Heavy and Light Chain Replacements on the Surface of an Anti-Sigma F Factor Antagonist

The surface covered by this binder is built from helices and the loops between them, and it mixes greasy leucine and valine side chains with acidic and basic ones. It belongs to the anti-sigma F factor antagonist of Bacillota, a protein that helps control spore formation. The binder is an antibody Fv, a heavy and a light variable domain. All structures and outcomes here were computed, not measured: the effect of each replacement was inferred from how a structure prediction model rated the modelled interface. Residues are numbered sequentially along each chain, not by an antibody scheme.

Target sequence: MLLETEKVDNSLIVKIKGELDLLTAETFRNLVERAITAEKAQHLILDLEHVDFIDSSGLGVILGRYRRIREQGGNMAIVGVKPHVKRVLELAGILGIVKVYHQTEQALQEVN
Starting antibody, heavy then light chain: VH: EVQLVQSGAEVKKPGASVKVSCKASGYTFTDYNMYWVRQAPGQGLEWIGEIMPLLDLPNFNEKFKSRATLTVDTSTSTAYLELSSLRSEDTAVYYCARTRPESYWGQGTLVTVSS VL: DIQMTQSPSSLSASVGDRVTITCKASQNIDSSLAWFQQKPGKAPKGLIRSASTLYSGVPSRFSGSGSGTDFTLTISSLQPEDFATYYCQQYYDIPFTFGQGTKVEIK

Modelled complex:
Amino acid sequence: MLLETEKVDNSLIVKIKGELDLLTAETFRNLVERAITAEKAQHLILDLEHVDFIDSSGLGVILGRYRRIREQGGNMAIVGVKPHVKRVLELAGILGIVKVYHQTEQALQEVN
Amino acid sequence: EVQLVQSGAEVKKPGASVKVSCKASGYTFTDYNMYWVRQAPGQGLEWIGEIMPLLDLPNFNEKFKSRATLTVDTSTSTAYLELSSLRSEDTAVYYCARTRPESYWGQGTLVTVSS
Amino acid sequence: DIQMTQSPSSLSASVGDRVTITCKASQNIDSSLAWFQQKPGKAPKGLIRSASTLYSGVPSRFSGSGSGTDFTLTISSLQPEDFATYYCQQYYDIPFTFGQGTKVEIK
């Protein structure tokens, strides 16, 4: 798993490449939490375009980040997602609470 | 270690149903997706579907959706594939598999459908 | 459905040979590709995921490359235990689909 972060205004953009599973979920959670705190970010944008696999552990971490952001009054969005990963997110009900956008610029506007 | 142990071979008549079990051990059953794959004699591999045990929610290959049921029993760490309205073309070895983060496969269950 | 086409369907090789197997997808699947090895009477064994990432315990003589539609499995120096059938599989979208297989036989 490779993870890159960028802060734009009050939003943290997190780009993930690889898998969100048991082996990577804790690392993802810790790195995102450190970045939110260090950058004082209010909102979270997950770029899942290059995530090729997600399981129950990855789903739990995404939901945990959603809850964490909502507790501080922020919003969360997803930018980009491969077809199978999207089906898994839909099946888990995540797309009912977190919207998917085609472009980062739109997600940035919508979380503010 | 991680093991997937499947139920024994089955011989069925056309129109019957079969239920194959896959008992998992050596890991937390609900943390990982389970796949089902079959292989007809002398042929390649065909994906049937997947199930996320934590949510008890399956995705199916549309080819099987009307005849296949994927379920789990988390209290026994066991996944099940049930295939109804069997045909001779359903004769195959049926495998359960966990392919992430590492690859583990059951030993396979031969299902023979013959008159 | 996304079709996966392997080449060749079979090949004969000697111990120590470099073996290359190709897999072509009918559409862009990014890097959502796995390779499996299967010996007669046994379940498949995962070799590679995400086009190029080796599963734990897989010997380093195995390597995978490619993205998009064209993928390659390479065995740099064939060993006696490598004579088997090899399958590629896409997991970009359901149904997940396999190539028809490539049988690697002793010359």
């Amino acid at each position: 798993m490779l993870l890159e972060t960028e802060k734009v205004d009050n939003s943290l953009i997190v780009k993930i490449k690889g898998e969100l599973d048991l082996l990577t979920a804790e690392t993802f959670r810790n790195l995102v939490e450190r970045a939110i705190t260090a950058e004082k970010a209010q909102h979270l944008i997950l770029d899942l375009e290059h995530v090729d696999f997600i399981d129950s552990s990855g789903l739990g971490v995404i939901l945990g980040r959603y809850r964490r952001i909502r507790e501080q009054g922020g919003n969360m969005a997803i930018v980009g997602v491969k077809p199978h990963v999207k089906r898994v997110l839909e099946l888990a009900g995540i797309l009912g609470i977190v919207k998917v956008y085609h472009q980062t610029e739109q997600a940035l506007q919508e979380v503010n | 270690e991680v093991q997937l142990v499947q139920s024994g071979a089955e011989v069925k008549k056309p129109g019957a149903s079969v239920k194959v079990s896959c008992k998992a051990s050596g890991y937390t059953f609900t943390d990982y997706n389970m796949y089902w794959v079959r292989q007809a004699p002398g042929q390649g591999l065909e994906w049937i579907g997947e199930i996320m045990p934590l949510l008890d929610l399956p995705n199916f290959n549309e080819k099987f959706k009307s005849r296949a049921t994927l379920t789990v029993d988390t209290s026994t760490s066991t996944a099940y594939l049930e295939l109804s309205s069997l045909r001779s073309e359903d004769t195959a070895v049926y495998y359960c598999a966990r392919t992430r983060p590492e690859s583990y496969w059951g030993q396979g269950t031969l299902v023979t459908v013959s008159s | 459905d996304i079709q996966m086409t392997q080449s060749p369907s079979s090949l004969s090789a000697s111990v120590g040979d470099r073996v290359t197997i190709t897999c072509k997808a009918s559409q862009n699947i990014d890097s959502s590709l796995a390779w499996f090895q299967q010996k007669p009477g046994k379940a498949p064994k995962g070799l590679i995921r995400s086009a190029s990432t080796l599963y734990s315990g897989v010997p380093s003589r195995f390597s995978g490359s490619g993205s998009g539609t064209d993928f390659t499995l390479t065995i740099s120096s064939l060993q006696p235990e490598d004579f088997a059938t090899y399958y590629c599989q896409q997991y970009y979208d359901i149904p997940f689909t396999f190539g028809q297989g490539t049988k690697v036989e002793i010359k």

In the starting model, the heavy chain lay over target residues L22, L23, F53, D55 and S56 and the helix residues V88, L91 and A92. Its M52, L55 and L57 supplied nonpolar contacts to that helix, and its E50 hydrogen-bonded to H84. The light chain worked among charges: its D30 paired with K82, its R49 with E19 and its D93 with R87, while its Y91 lay against D52. This was the first working design.

The first mutant carried two heavy-chain replacements, T30S in CDR-H1 and N59D in CDR-H2. T30 made only slight contact with target S56, and N59 only brushed H84, V88 and L91. As a variant of the working design, the pair was predicted to be an equally effective binder, so the working design stayed as it was. The new D59 formed a salt bridge with R87, but light D93 lost its own. Two acids competing for one arginine may explain the lack of net gain.

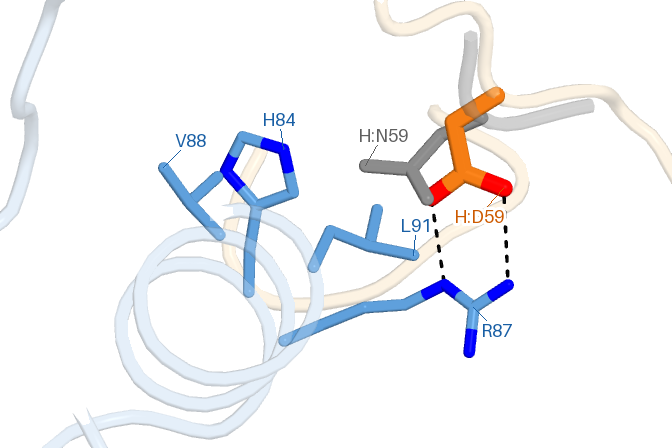
Heavy N59D near target H84, R87, V88 and L91, with the old side chain in gray, the new one in orange and the target's residues in blue. Dashes in these pictures mark polar contacts in a single prediction; the text follows the consensus of the predictions, so the two can differ.

The next mutant joined heavy Y32M, in CDR-H1, to heavy N59H. Y32 packed on target L22; N59 had the same slight contacts as before. Predicted affinity for the double variant went down, and it was set aside. M32 still lay on L22, and H59 packed more fully on V88 and L91, although heavy M52 lost its contact with L91. These contacts do not clearly explain the drop, nor do they show which replacement caused it.

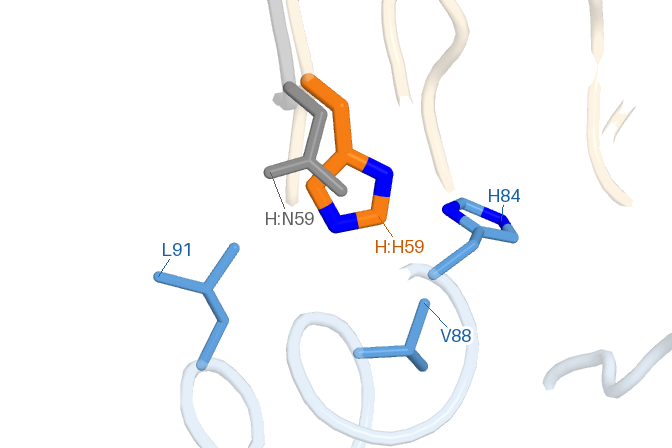
Heavy N59H with target residues H84, V88 and L91.

Heavy N33, also in CDR-H1, packed on target D55. It was replaced alone, by N33Q. As long as Q33 was included, the binder was predicted to outbind the working design, and the replacement was carried forward. Q33 packed on F53 and its side chain hydrogen-bonded to the backbone of I54. Heavy R100 also gained a salt bridge with D52, and light Y91 a hydrogen bond to D52. Glutamine keeps the amide of asparagine on a longer side chain, and that extra reach probably helped.

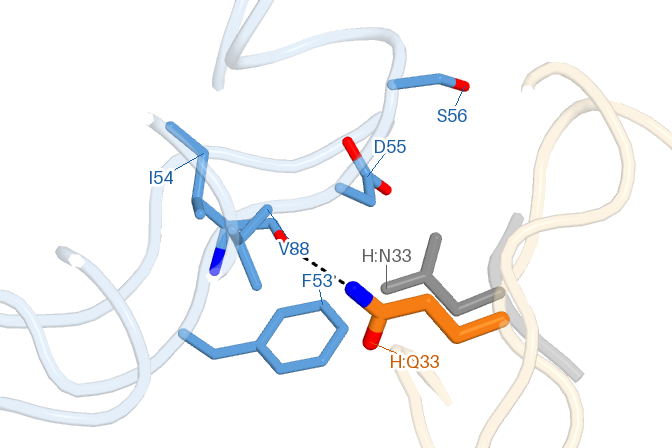
Heavy N33Q with target residues F53, I54, D55, S56 and V88.

Light Y92, in CDR-L3, packed on target K82 and P83, while its backbone hydrogen-bonded with the backbone of H84. The mutant was Y92I. Checked in silico, it looked like a wash, and the working design was kept. I92 repeated every one of those contacts. The likely reason is that a nonpolar side chain of fair size was enough for the packing, while the hydrogen bond belonged to the backbone and did not need the ring.

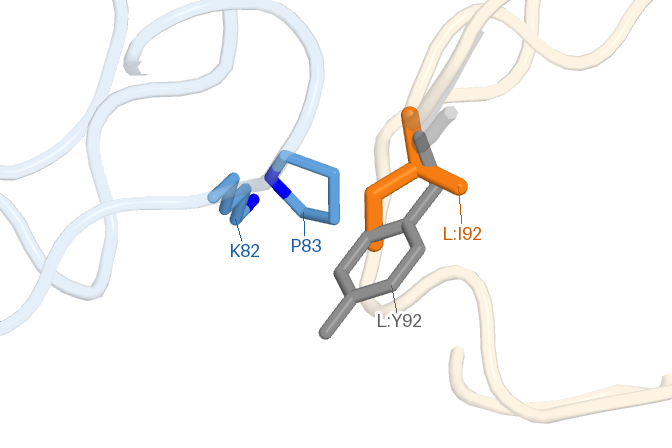
Light Y92I with target residues K82 and P83.

Heavy Y35, at the end of CDR-H1, had only a glancing contact with target F53. Its replacement was Y35K. As a variant of the working design, this mutant was predicted to be a weaker binder, and it was dropped. K35 had no steady contact with the target, and heavy E50 lost both its hydrogen bond to H84 and its packing there. The harm was probably indirect, with a positive charge in place of a neutral ring upsetting neighbouring contacts.

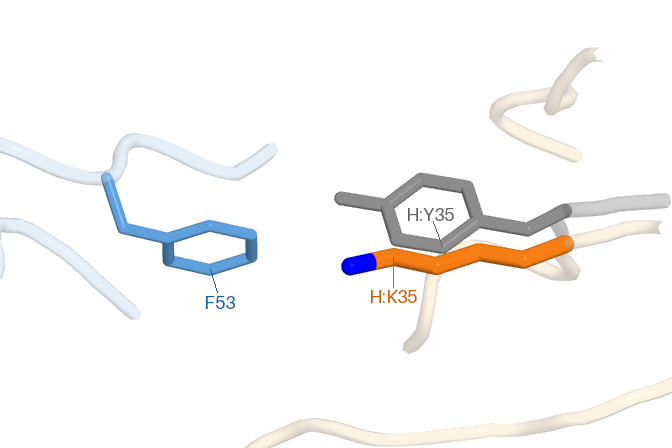
Heavy Y35K with target residue F53.

Another mutant paired heavy L57I, in CDR-H2, with light S31N, in CDR-L1. L57 packed on target L91, and S31 made slight contact with D52 and K82. Predicted affinity for the double variant went up, and both replacements were carried forward. I57 kept the contact with L91, as expected of a side chain equally greasy and equal in size. N31 gained a hydrogen bond to K82, a plausible source of the improvement, though the two changes were never tested apart.

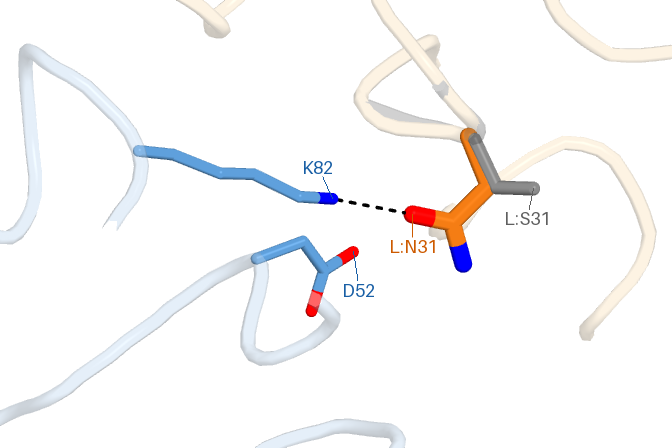
Light S31N with target residues D52 and K82.

Two light-chain CDR-L3 residues were then replaced together, Y91D and I94A. In the working design Y91 hydrogen-bonded to target D52 and packed on it, and I94 packed on R87. As long as both replacements were included, the binder was predicted to underperform the working design by a wide margin, and they were rejected. D91 only grazed H84, and A94 had no steady contact. The loss of the D52 contacts probably mattered, and an acid is a poor partner for another acid, but the share due to I94A is unknown.

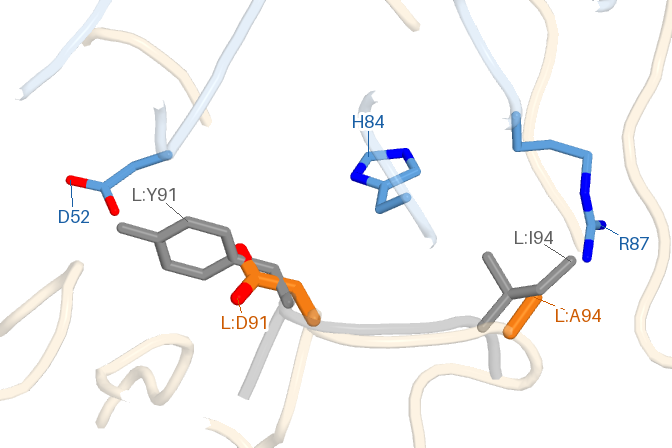
Light Y91D and I94A with target residues D52, H84 and R87.

Position 91 changed again in a mutant with light Y91T and D93S. Y91 had the same bond and packing on target D52, and D93 at this stage packed on P83. Checked in silico, the pair looked like a severe downgrade, so neither was kept. S93 still packed on P83, but T91 made only slight contact with D52 and H84. Threonine has a hydroxyl but is much smaller than tyrosine, which may be why the D52 contacts were lost.

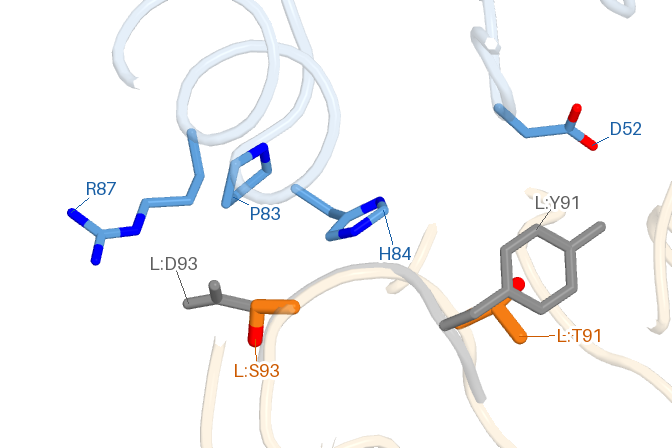
Light Y91T and D93S with target residues D52, P83, H84 and R87.

A further double mutant combined heavy Y32V and I57S. Y32 packed on target L22, and I57 on L91. As a variant of the working design, it was predicted to be a stronger binder, and both replacements were carried forward. V32 packed on F53 and D55 instead of L22, and S57 still touched L91. The backbones of heavy T30 and D31 both hydrogen-bonded to S56, while R100 gave up a salt bridge with E19. A small nonpolar side chain suits packing beside F53, but the gain cannot be assigned to either replacement.

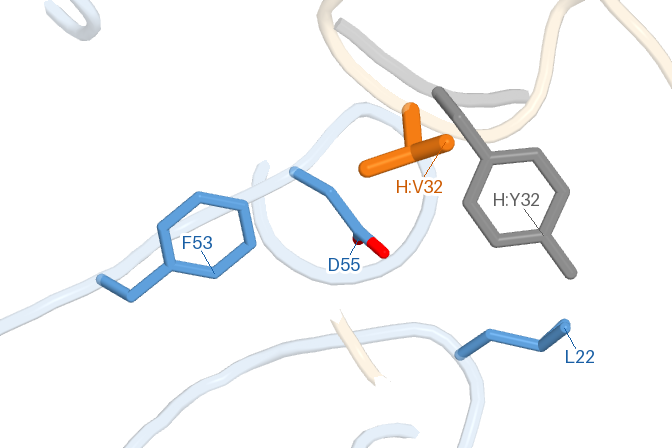
Heavy Y32V with target residues L22, F53 and D55.

Heavy R100Y, in CDR-H3, was then combined with light D30N, in CDR-L1. R100 formed a salt bridge with target D52 and packed on F53. D30 formed a salt bridge with K82, packed on it, and hydrogen-bonded to H50. Predicted affinity for this variant went down steeply, and the working design was retained. The model could not place either new side chain reliably. Both replacements removed a charge that had faced its opposite, which probably contributed, though their effects cannot be separated.

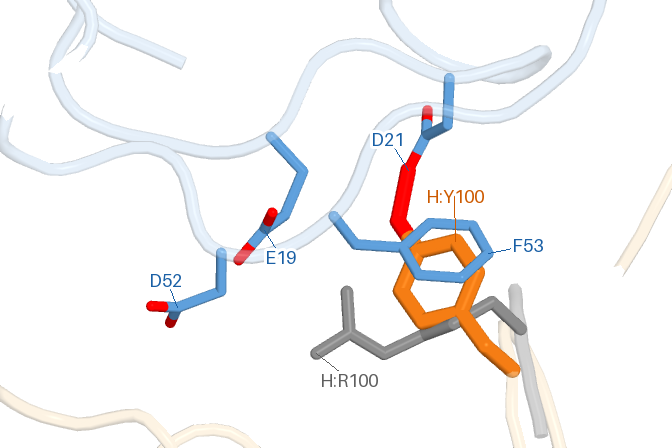
Heavy R100Y with target residues E19, D21, D52 and F53.

Heavy N59 was revisited on its own, as N59G. In the working design it made slight contact with target H84, R87 and L91. As long as G59 was included, the binder was predicted to track the working design closely, so nothing changed. G59 only grazed R87, while the backbone of heavy P58 gained a hydrogen bond to R87. Heavy M52 lost its contacts with D55 and L59, and light D93 its salt bridge with R87. The asparagine had touched little, so its loss probably cost little.

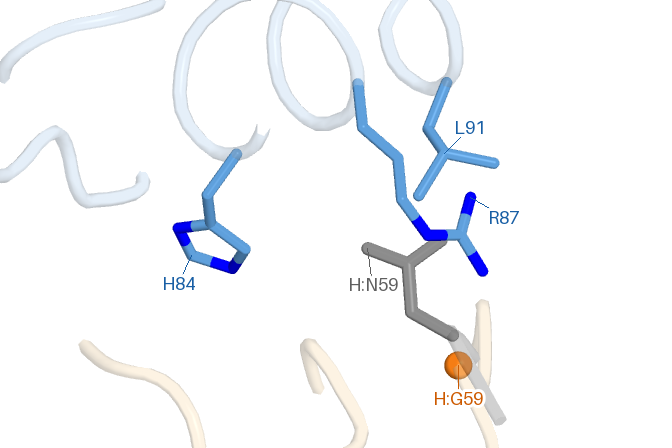
Heavy N59G with target residues H84, R87 and L91.

Heavy R100P and light Y91R came next as a pair. R100 had its salt bridge with target D52 and its packing on F53; Y91 hydrogen-bonded to D52 and packed on it. Checked in silico, the combination looked like a binder downgrade and was discarded. P100 kept only the packing on F53, and R91 made slight contact with D52, F53 and H84. Proline carries no charge to pair with D52, a likely part of the loss, but the two changes came together.

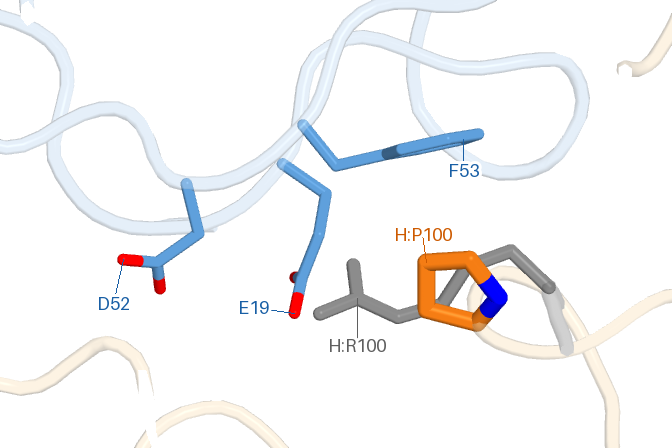
Heavy R100P with target residues E19, D52 and F53.

The neighbouring heavy P101 packed on target L23, and the mutant was P101A. As a variant of the working design, it was predicted to be a weaker binder, and the proline stayed. A101 packed on L23 and also on D21, so direct contact was not what went missing. Elsewhere, however, R100 lost its salt bridge with D52, and V32 moved from F53 to L22. The lost charge pairing is the likeliest cause.

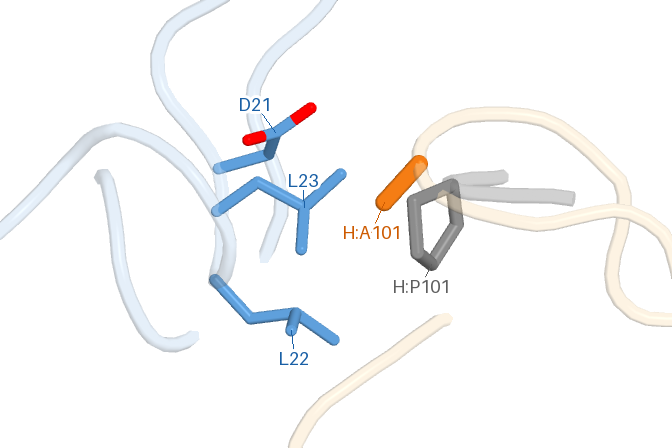
Heavy P101A with target residues D21, L22 and L23.

One mutant returned heavy position 33 to asparagine, Q33N, together with heavy R100P. Q33 packed on target F53 and bonded to the backbone of I54; R100 had its salt bridge with D52 and its packing on F53. Predicted affinity for this variant dropped sharply, and it was not adopted. N33 packed on D55 and hydrogen-bonded to S56, while P100 kept only its packing on F53. The shorter amide and the missing positive charge may both have contributed.

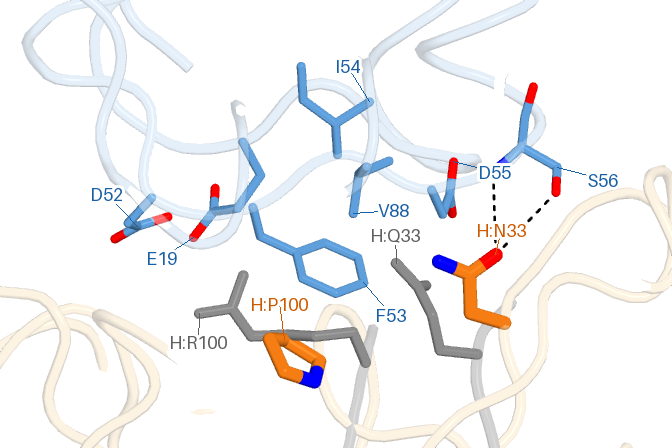
Heavy Q33N and R100P with target residues E19, D52, F53, I54, D55, S56 and V88.

Heavy L54, in CDR-H2, packed on target S56. It was replaced by a larger aromatic residue, L54F. As long as F54 was included, the binder was predicted to track the working design closely, and leucine was kept. F54 reached D55 and L59 as well as S56, but heavy M52 lost its contacts with those same two residues, D55 and L59. The bigger ring probably took over contacts that the methionine had already supplied.

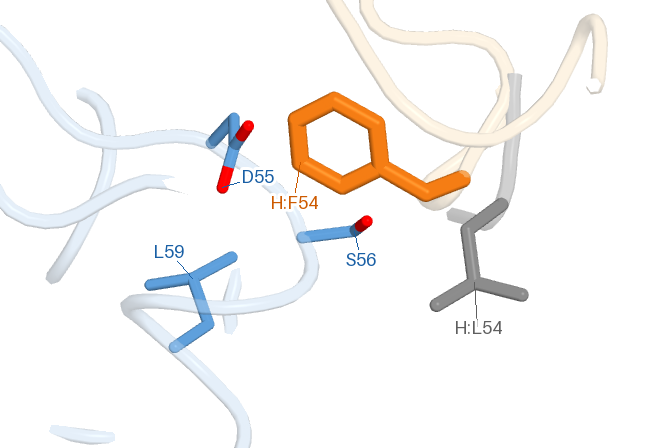
Heavy L54F with target residues D55, S56 and L59.

Light D30S and I94D were tried together. D30 had its salt bridge and packing with target K82 and its hydrogen bond to H50; I94 packed on R87. Checked in silico, the pair looked like a wash, and the working design stood. S30 kept a hydrogen bond to K82, D94 gained one to H84, and heavy N59 gained one to R87. These new polar contacts may have offset the lost salt bridge.

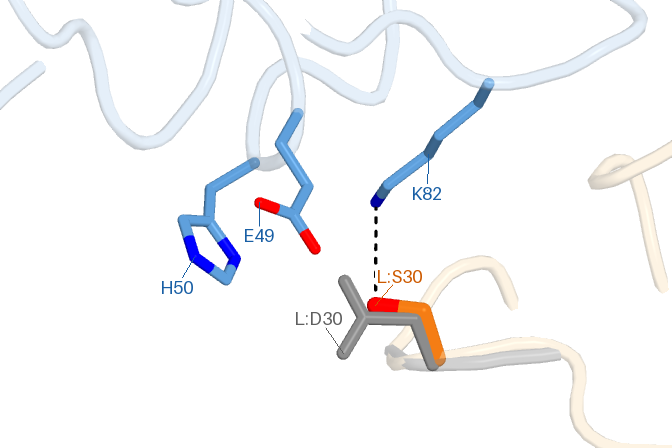
Light D30S with target residues E49, H50 and K82.

Light Y91, with its hydrogen bond to target D52 and its packing there, was next replaced alone, by Y91W. As a variant of the working design, this mutant was predicted to be a weaker binder, and tyrosine was retained. W91 made only slight contact with D52 and H84. It is large and aromatic like tyrosine, so those qualities alone were evidently not enough; the lost bond to D52 is the likely reason.

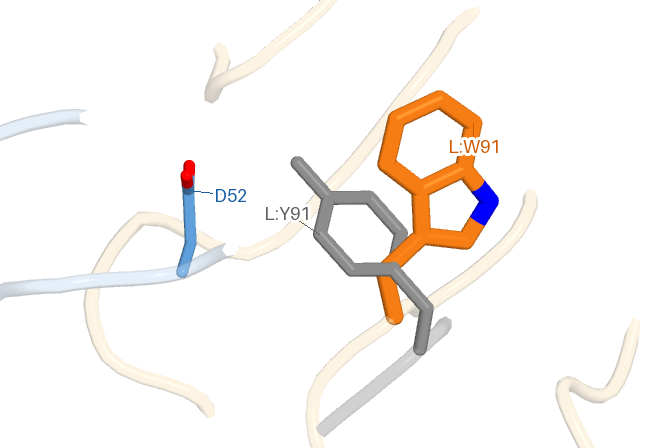
Light Y91W with target residue D52.

Heavy E50V and light Y91F formed another pair. E50, in CDR-H2, hydrogen-bonded to target H84 and packed on it, and Y91 again had its bond and packing on D52. Predicted affinity for this variant fell sharply, and both were refused. V50 had no steady contact with the target, and F91 only brushed D52. Neither new side chain can form a hydrogen bond, so two polar contacts were lost at once.

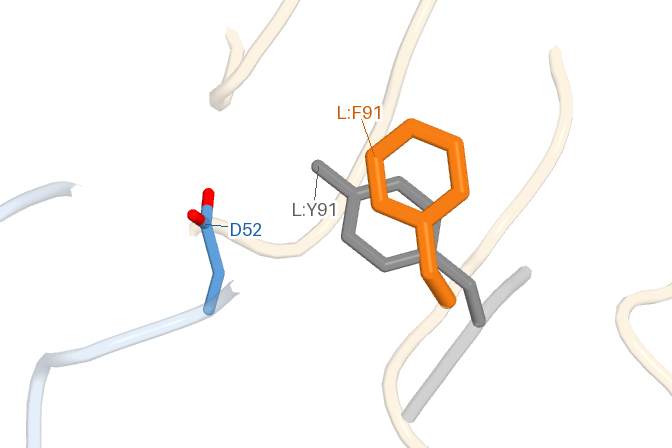
Light Y91F with target residue D52.

The best design overall was therefore the one that entered with heavy Y32V and I57S. Compared with the starting antibody it carries heavy Y32V, N33Q and L57S and light S31N, and it was predicted to be a far stronger binder.

Final antibody, heavy then light chain: VH: EVQLVQSGAEVKKPGASVKVSCKASGYTFTDVQMYWVRQAPGQGLEWIGEIMPLLDSPNFNEKFKSRATLTVDTSTSTAYLELSSLRSEDTAVYYCARTRPESYWGQGTLVTVSS VL: DIQMTQSPSSLSASVGDRVTITCKASQNIDNSLAWFQQKPGKAPKGLIRSASTLYSGVPSRFSGSGSGTDFTLTISSLQPEDFATYYCQQYYDIPFTFGQGTKVEIK

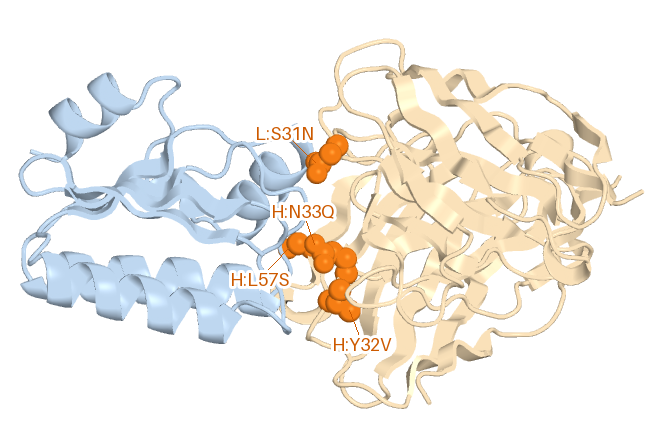
The whole final complex, with the target in pale blue, the binder in pale orange and the side chains that differ from the start as orange spheres.

What this target wants from a binder, as far as the predictions go, is polar and charged side chains matched to its own, set among modest nonpolar contacts. The clearest position is light 91. Aspartate, threonine, arginine, tryptophan and phenylalanine all gave weaker predictions there, tryptophan on its own, so the predictions favor a tyrosine that can both bond to D52 and pack on it. Heavy 33 favors glutamine, long enough to reach the backbone of I54. Heavy 100 appears to need arginine, opposite D52, although it was only ever replaced in company. Heavy P101 and Y35 are best left alone, since changing either by itself lowered the prediction and disturbed contacts elsewhere.

Other lessons are less certain. Heavy E50, facing H84, is worth keeping, though its one replacement came with a change at light 91. Valine at heavy 32, serine at heavy 57 and asparagine at light 31 all belong to the best design, but each arrived with a partner. An acid at light 30 suits K82, yet serine was tolerated there alongside I94D. Heavy 54 and light 92 accepted another nonpolar side chain without gain, and heavy 59 accepted glycine. The things to avoid are an acid at light 91 beside D52, a lysine at heavy 35, and the loss of the positive charge at heavy 100.